Client: The target is a bacterial CDGSH iron-sulfur domain-containing protein.

Target sequence: MSEPVIAAKQPFSTDVKEGKSYYWCACGKSGKQPFCDGSHAGTEFSPVKYTAEKDRTVFFCGCKHTARQPLCDGAHAKL

Starting minibinder: SLSEDEQYDAINEFIKVAMKEAGVSKKQATTYAPILLEALIKGLKTEEEARELIEKLAKEIGQPVSEKVKEIIVRFVVEKNN

Computed backbone of the complex, before any changes:
Amino acid sequence: MSEPVIAAKQPFSTDVKEGKSYYWCACGKSGKQPFCDGSHAGTEFSPVKYTAEKDRTVFFCGCKHTARQPLCDGAHAKL
Amino acid sequence: SLSEDEQYDAINEFIKVAMKEAGVSKKQATTYAPILLEALIKGLKTEEEARELIEKLAKEIGQPVSEKVKEIIVRFVVEKNN
């Protein structure tokens, strides 16, 4: 059973723009965290699309173990 | 309990309030905001619960949290979860 690579123990803050889409790295291997750069190729993971409904600051999961992909749910504190 | 959208609305309000009332930069307020987020996700309702979480998480981020910022976090926890 494959596990994602933990990219960071802390979430990544991002100022998202209404209507813009962000492709979150689910595998943890991206060199452009928290977003996909194609490193998921050959894994069972695929990027998770997040489309912002409002201009606001959100926290993308860095540990990749969130139950609320792609946003932080506190899972990093349990590692 | 708060929806994910409501949690992030509260977080973004917190960032603005911390900047105005505690005089912290947006970057500093954003660094503190995950503490509030976890408190809201866990459904904490009391000042005592909130302060305990703040102390734990301040150690993890390696950044001291001023008493003024702690007071603002506590206020949001109590107001949003009660």

Consultant: The structures and binding changes we discuss are a computational model's predictions, not observations.

Client: How does predicted affinity change with E4L, D5T, Q7Y and Y8K in the binder?

Consultant: Predicted affinity falls, and the mutant has no reliable placement. Originally, binder Glu4 and Gln7 engage target Arg68, binder Asp5 pairs with target Lys54 and Arg56, and binder Tyr8 rests against target Val58, Phe59 and Leu71. Replacing them together probably strips helix 1 of its grip. The starting design remains the template, meaning the best design so far, on which each mutant is built.

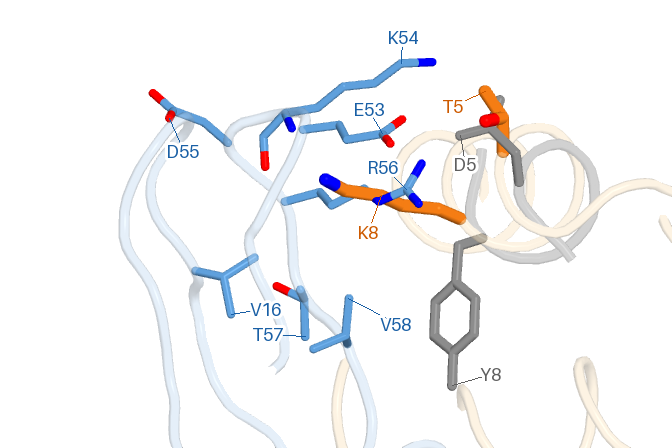
Y8K and D5T, laid onto the earlier pose near target Lys54, Arg56 and Val58, with old side chains gray, new ones orange and target residues blue. Only one of the repeated predictions is pictured each time, with dashes for its possible hydrogen bonds; a bond that most other predictions lack is treated as absent in the text.

Client: Would Q7E with N12D help or hurt the interaction?

Consultant: Help, the model predicts. Binder position 7 trades a hydrogen bond to target Arg68 for a salt bridge. Position 12 gives up its hydrogen bond to the target's Thr57 backbone and forms a salt bridge with target Arg56. Matching acids to these arginines seems to outweigh the packing lost at binder Glu4 and Ile15. Both substitutions enter the template.

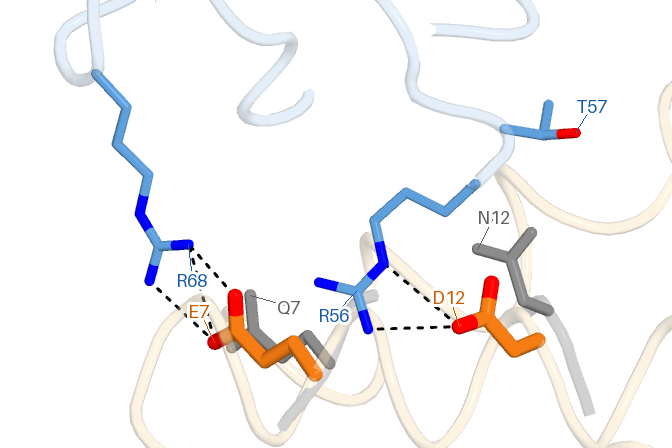
N12D and Q7E beside target Arg56, Thr57 and Arg68.

Client: How do D5Q and I41H change affinity?

Consultant: They probably lower it, by the prediction. Neutral binder Gln5 loses the salt bridges to target Lys54 and Arg56. On helix 2, binder His41 keeps isoleucine's contacts with target Arg68 and Asp73 and adds a hydrogen bond to that arginine. The lost charge pairing may be the cost, but neither substitution is isolated, and neither is kept.

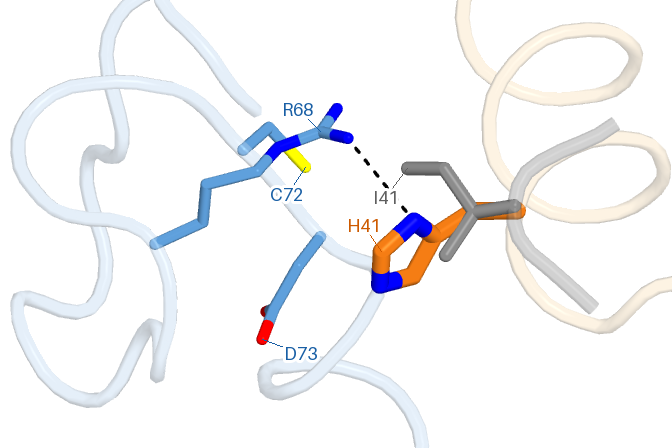
I41H beside target Arg68, Cys72 and Asp73.

Client: Judge the mutant with A33K and P34I: does binding drop?

Consultant: Yes, predicted binding drops, so the template stands. Binder Ala33 and Pro34 lie against target Phe59, with the proline also meeting target Pro11. A long, charged lysine may suit that nonpolar patch poorly, though the mutant's position is too uncertain to tell.

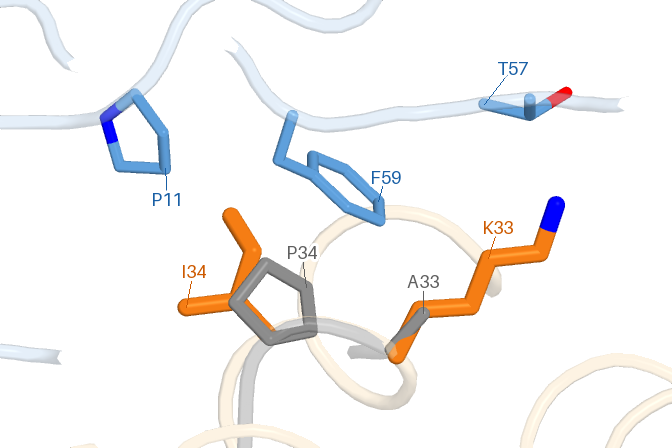
P34I and A33K near target Pro11, Thr57 and Phe59.

Client: What's the verdict on K26H, P34M and L37N?

Consultant: Favorable: stronger predicted binding. Binder His26 hydrogen-bonds to target Asp15 in place of a salt bridge, while binder Met34 still covers target Pro11 and Phe59. Binder Asn37 settles against that phenylalanine, which leucine only grazed, and binder Ile11 joins it. Binder Thr30 gains target Thr57 and binder Asp12 gains target Lys54, although binder Asp5 loses its salt bridges. Fuller enclosure of the aromatic ring may explain the gain. All three substitutions carry forward.

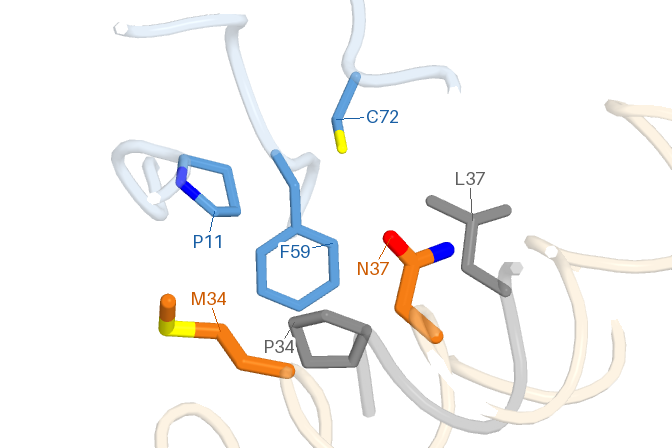
P34M and L37N near target Pro11, Phe59 and Cys72.

Client: Explain briefly how I11V changes binding.

Consultant: It leaves predicted binding about as is. The binder's smaller valine still reaches target Phe59 from helix 1, so isoleucine's extra carbon appears dispensable. The template keeps Ile11.

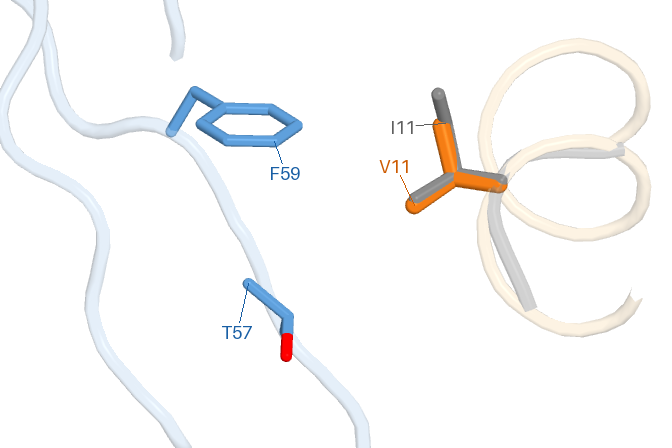
I11V beside target Thr57 and Phe59.

Client: Describe the change in affinity from T30I and N37F.

Consultant: Predicted affinity holds steady. Binder Ile30 touches target Thr57 as threonine did, and binder Phe37 reaches target Cys72 as well as Phe59. However, binder Ile41 loses that cysteine, and binder Asp12 loses target Lys54. The gains and losses may cancel, and the template is unchanged.

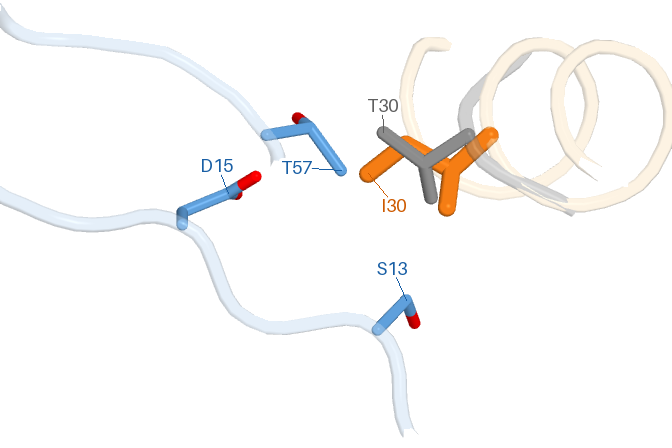
T30I near target Ser13, Asp15 and Thr57.

Client: Would Y8D, D9K, A10K and H26K help or hurt?

Consultant: Hurt badly, in the prediction, and no dependable complex emerges. Binder position 8 loses its aromatic ring, and position 9 turns positive where it paired with target Arg56. Both are plausible causes. Binder Ala10 had no stable contact, and lysine at 26 previously paired with target Asp15, so those look less suspect. None is kept.

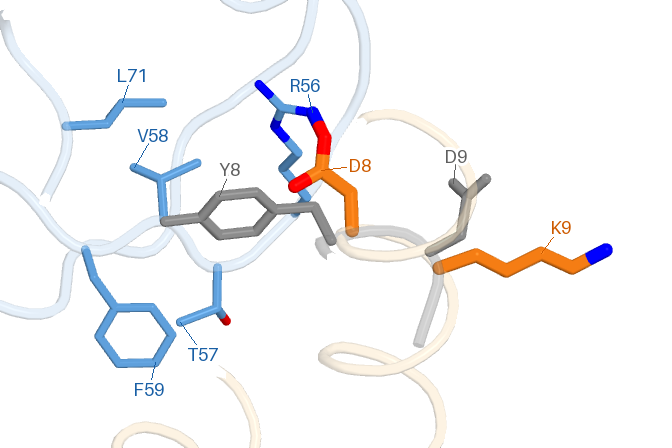
Y8D and D9K near target Arg56, Val58, Phe59 and Leu71.

Client: How do K42F and I61M change affinity?

Consultant: They are expected to raise it. Binder Lys42 had no lasting contact, whereas phenylalanine lies against target Gly74 and the helical Ala77 and Lys78. Binder Ala33 also regains target Phe59, while binder Asp12 loses target Lys54. Position 61, on binder helix 3, stays off the interface, so the new aromatic packing is the likelier cause, though it isn't tested alone. Both join the template.

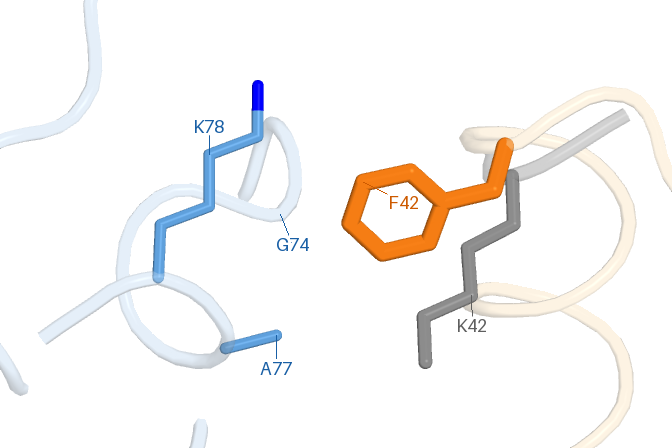
K42F beside target Gly74, Ala77 and Lys78.

Client: Judge M34F, E38T and I41M together: does binding drop?

Consultant: Yes, computed binding drops sharply. Binder Thr38 loses glutamate's hydrogen bond to target His76, which binder Phe34 now touches. Binder Met41 preserves contact with target Cys72 and Asp73, but binder Ala33 and Phe42 lose target Phe59 and Lys78, respectively. The missing bond or the bulkier ring may unsettle helix 2. The template stands.

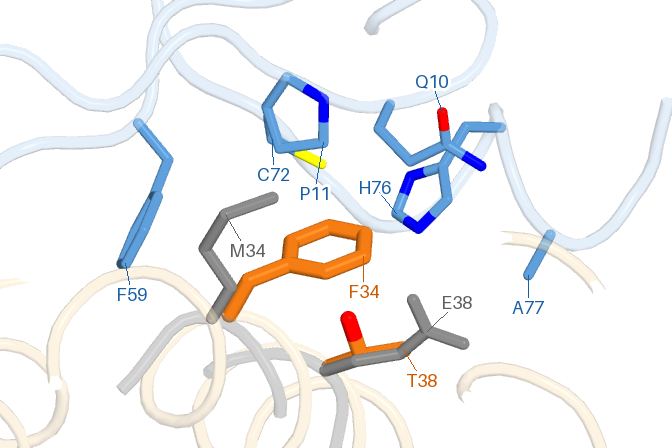
M34F and E38T near target Pro11, Phe59 and His76.

Client: What's the verdict on E4D, E7I, A33Y and E38R?

Consultant: Unfavorable: much weaker predicted binding, with no trustworthy arrangement to inspect. In the template, Glu4 and Glu7 pair with target Arg68, and binder Glu38 bonds to target His76. Shortening, removing and reversing those charges could each do harm, as could a large tyrosine beside target Phe59. None carries forward.

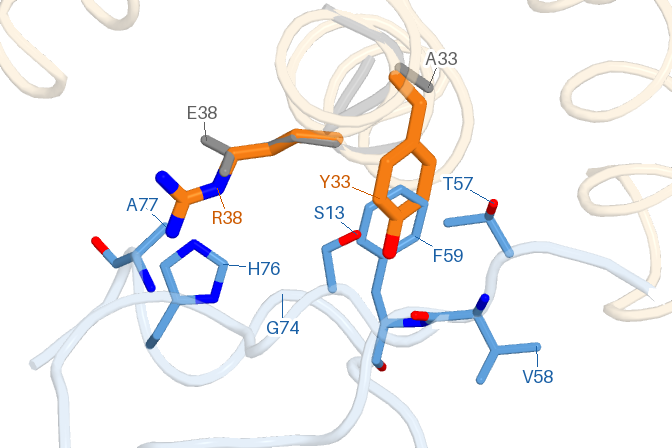
E38R and A33Y, laid onto the earlier pose near target Phe59 and His76.

Client: How does K70R change binding?

Consultant: It boosts modelled binding. Neither lysine nor arginine at this site on binder helix 4 consistently touches the target, so the contacts don't explain the gain. Arg70 enters the template.

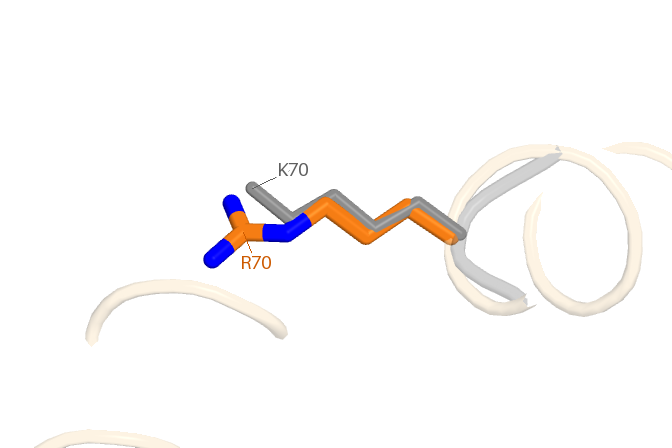
K70R on the binder, with no target residue close enough to be drawn.

Client: Describe the change in affinity from Y8R.

Consultant: Predicted affinity falls steeply. Binder Tyr8 nestles against target Val58, Phe59 and Leu71 and hydrogen-bonds to the Phe59 backbone. Arginine loses all of that and puts a positive charge beside target Arg56. This lone substitution isolates position 8, where lost packing, the lost bond and repulsion probably combine. The template keeps tyrosine.

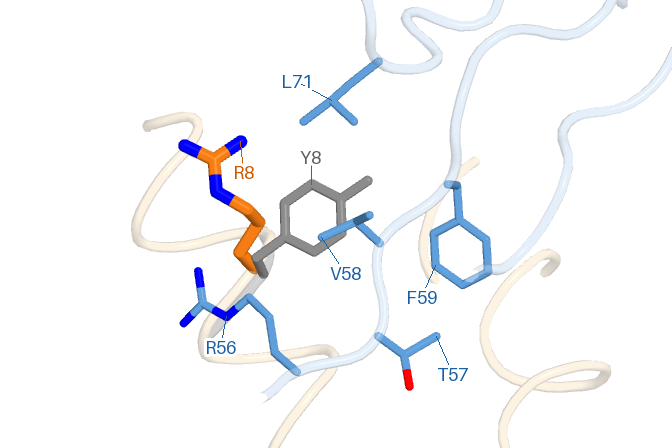
Y8R near target Arg56, Val58, Phe59 and Leu71.

Client: Would E4H with Y8H help or hurt?

Consultant: Hurt greatly, the model says. Binder His4 touches target Leu71 instead of pairing with target Arg68. Binder His8 meets target Arg56 and Val58, but loses the target's Phe59 and Leu71, along with the backbone bond. A smaller, more polar ring seems a poor substitute for tyrosine, though position 4 may contribute. Neither is adopted.

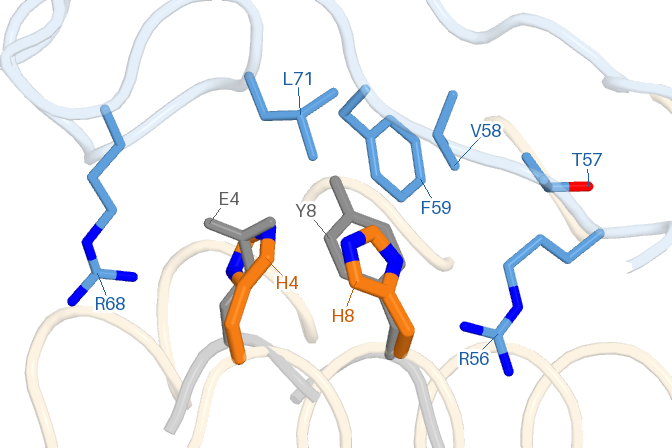
Y8H and E4H near target Arg56, Phe59, Arg68 and Leu71.

Client: How do E7Q and F42H change affinity?

Consultant: They are expected to lower it a great deal. Binder Gln7 only brushes target Arg68, without the salt bridge, and binder His42 fails to hold target Gly74, Ala77 and Lys78. A new pairing of binder Asp9 with target Lys54 apparently cannot make up for losing both charge and hydrophobic cover. The template stays.

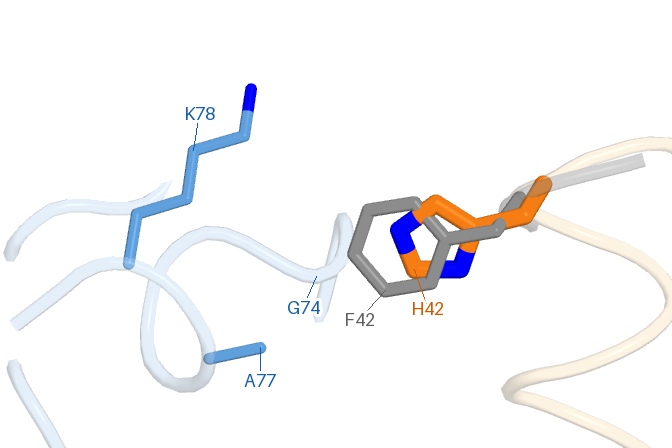
F42H beside target Gly74, Ala77 and Lys78.

Client: Judge the mutant with E4I, Y8P, E38T and I41L: does binding drop?

Consultant: Yes, predicted binding plunges, and the model cannot place the mutant reliably. Proline removes the binder's Tyr8 ring and may distort helix 1. The other substitutions alter the partners of target Arg68, His76, Cys72 and Asp73, so the blame may be shared. None is retained.

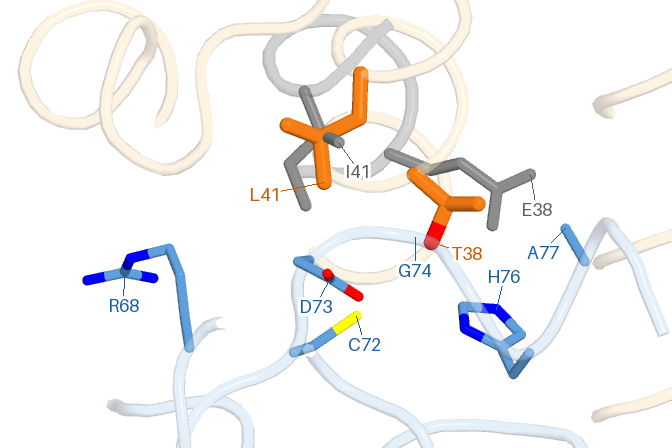
I41L and E38T near target Cys72, Asp73 and His76.

Client: What's the verdict on T30V?

Consultant: Indifferent: no real change in predicted binding. The binder's valine resembles threonine in shape and still leans on target Thr57, suggesting that the hydroxyl adds little. The template keeps Thr30.

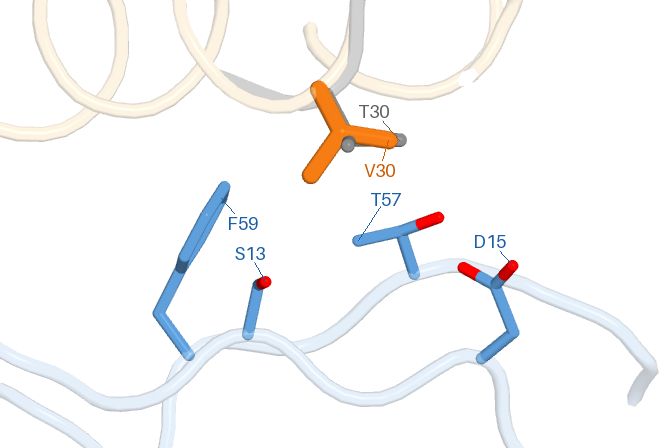
T30V near target Ser13, Asp15, Thr57 and Phe59.

Client: Explain briefly how E7G and F42E change binding.

Consultant: They severely erode computed binding. Binder Gly7 cannot reach target Arg68, and binder Glu4 lets go of it too. Binder Glu42 loses the contacts with target Gly74, Ala77 and Lys78. Despite its lysine, that patch appears to prefer a hydrophobic ring to an acid, although position 7 confounds the comparison. The template is unchanged.

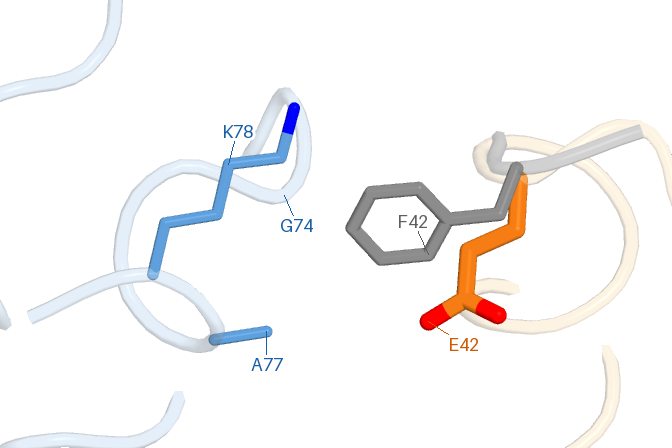
F42E beside target Gly74, Ala77 and Lys78.

Client: Describe the change in affinity from E4V, I11V, M19Q and E48K.

Consultant: Predicted affinity rises. Binder Val4 stays against target Arg68 without the salt bridge. Binder Val11, which made no real difference alone, still touches target Phe59, while binder Ala33 loses it. Binder positions 19 and 48 make no persistent contact before or after. The contacts don't account for the improvement, and all four substitutions carry forward together.

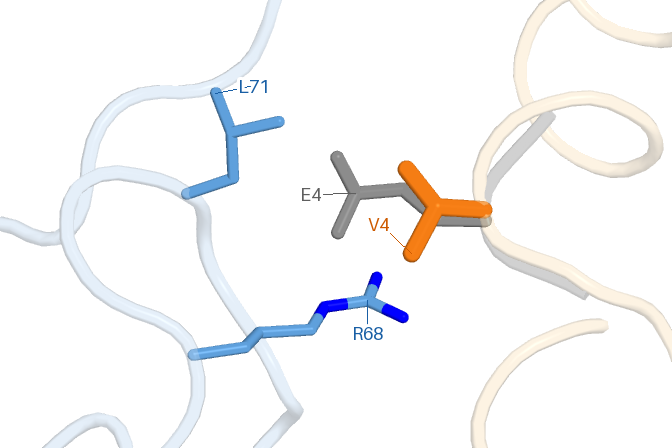
E4V beside target Arg68 and Leu71.

Client: Which design is best overall?

Consultant: This latest template, which is predicted to bind far better than the start. It carries E4V, Q7E, I11V, N12D, M19Q, K26H, P34M, L37N, K42F, E48K, I61M and K70R.

Final sequence: SLSVDEEYDAVDEFIKVAQKEAGVSHKQATTYAMILNEALIFGLKTEKEARELIEKLAKEMGQPVSEKVREIIVRFVVEKNN

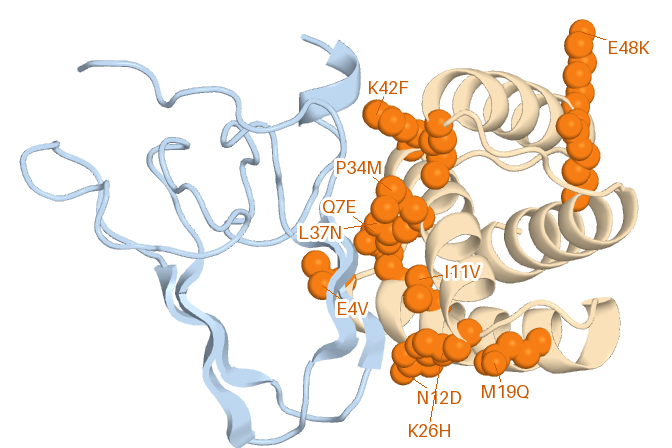
The whole final complex, with the target pale blue, the binder pale orange and side chains that differ from the start as orange spheres.

Client: What does this target want from a binder?

Consultant: The predictions favor packing around target Phe59, with acids facing the target's arginines. On binder helix 1, Tyr8 supplies both an aromatic surface and a hydrogen bond to the target backbone, supported by valine or isoleucine at 11. Binder Glu7 pairs with target Arg68, and binder Asp9 and Asp12 with target Arg56. Position 4 can do without its charge.

On binder helix 2, they favor Met34 and Asn37 against target Phe59, and hydrogen bonds from binder His26 and Glu38 to target Asp15 and His76, respectively. Hydrophobic side chains extend the interface, with binder Ile41 over target Cys72 and Asp73, and binder Phe42 over target Gly74, Ala77 and Lys78. Binder position 30 accepts threonine or valine.

Above all, the predictions argue against replacing binder Tyr8. They also disfavor removing the acids at 7 and 38, adding bulk at 33, or putting a polar residue at 42, though those warnings come from combined substitutions and are less certain.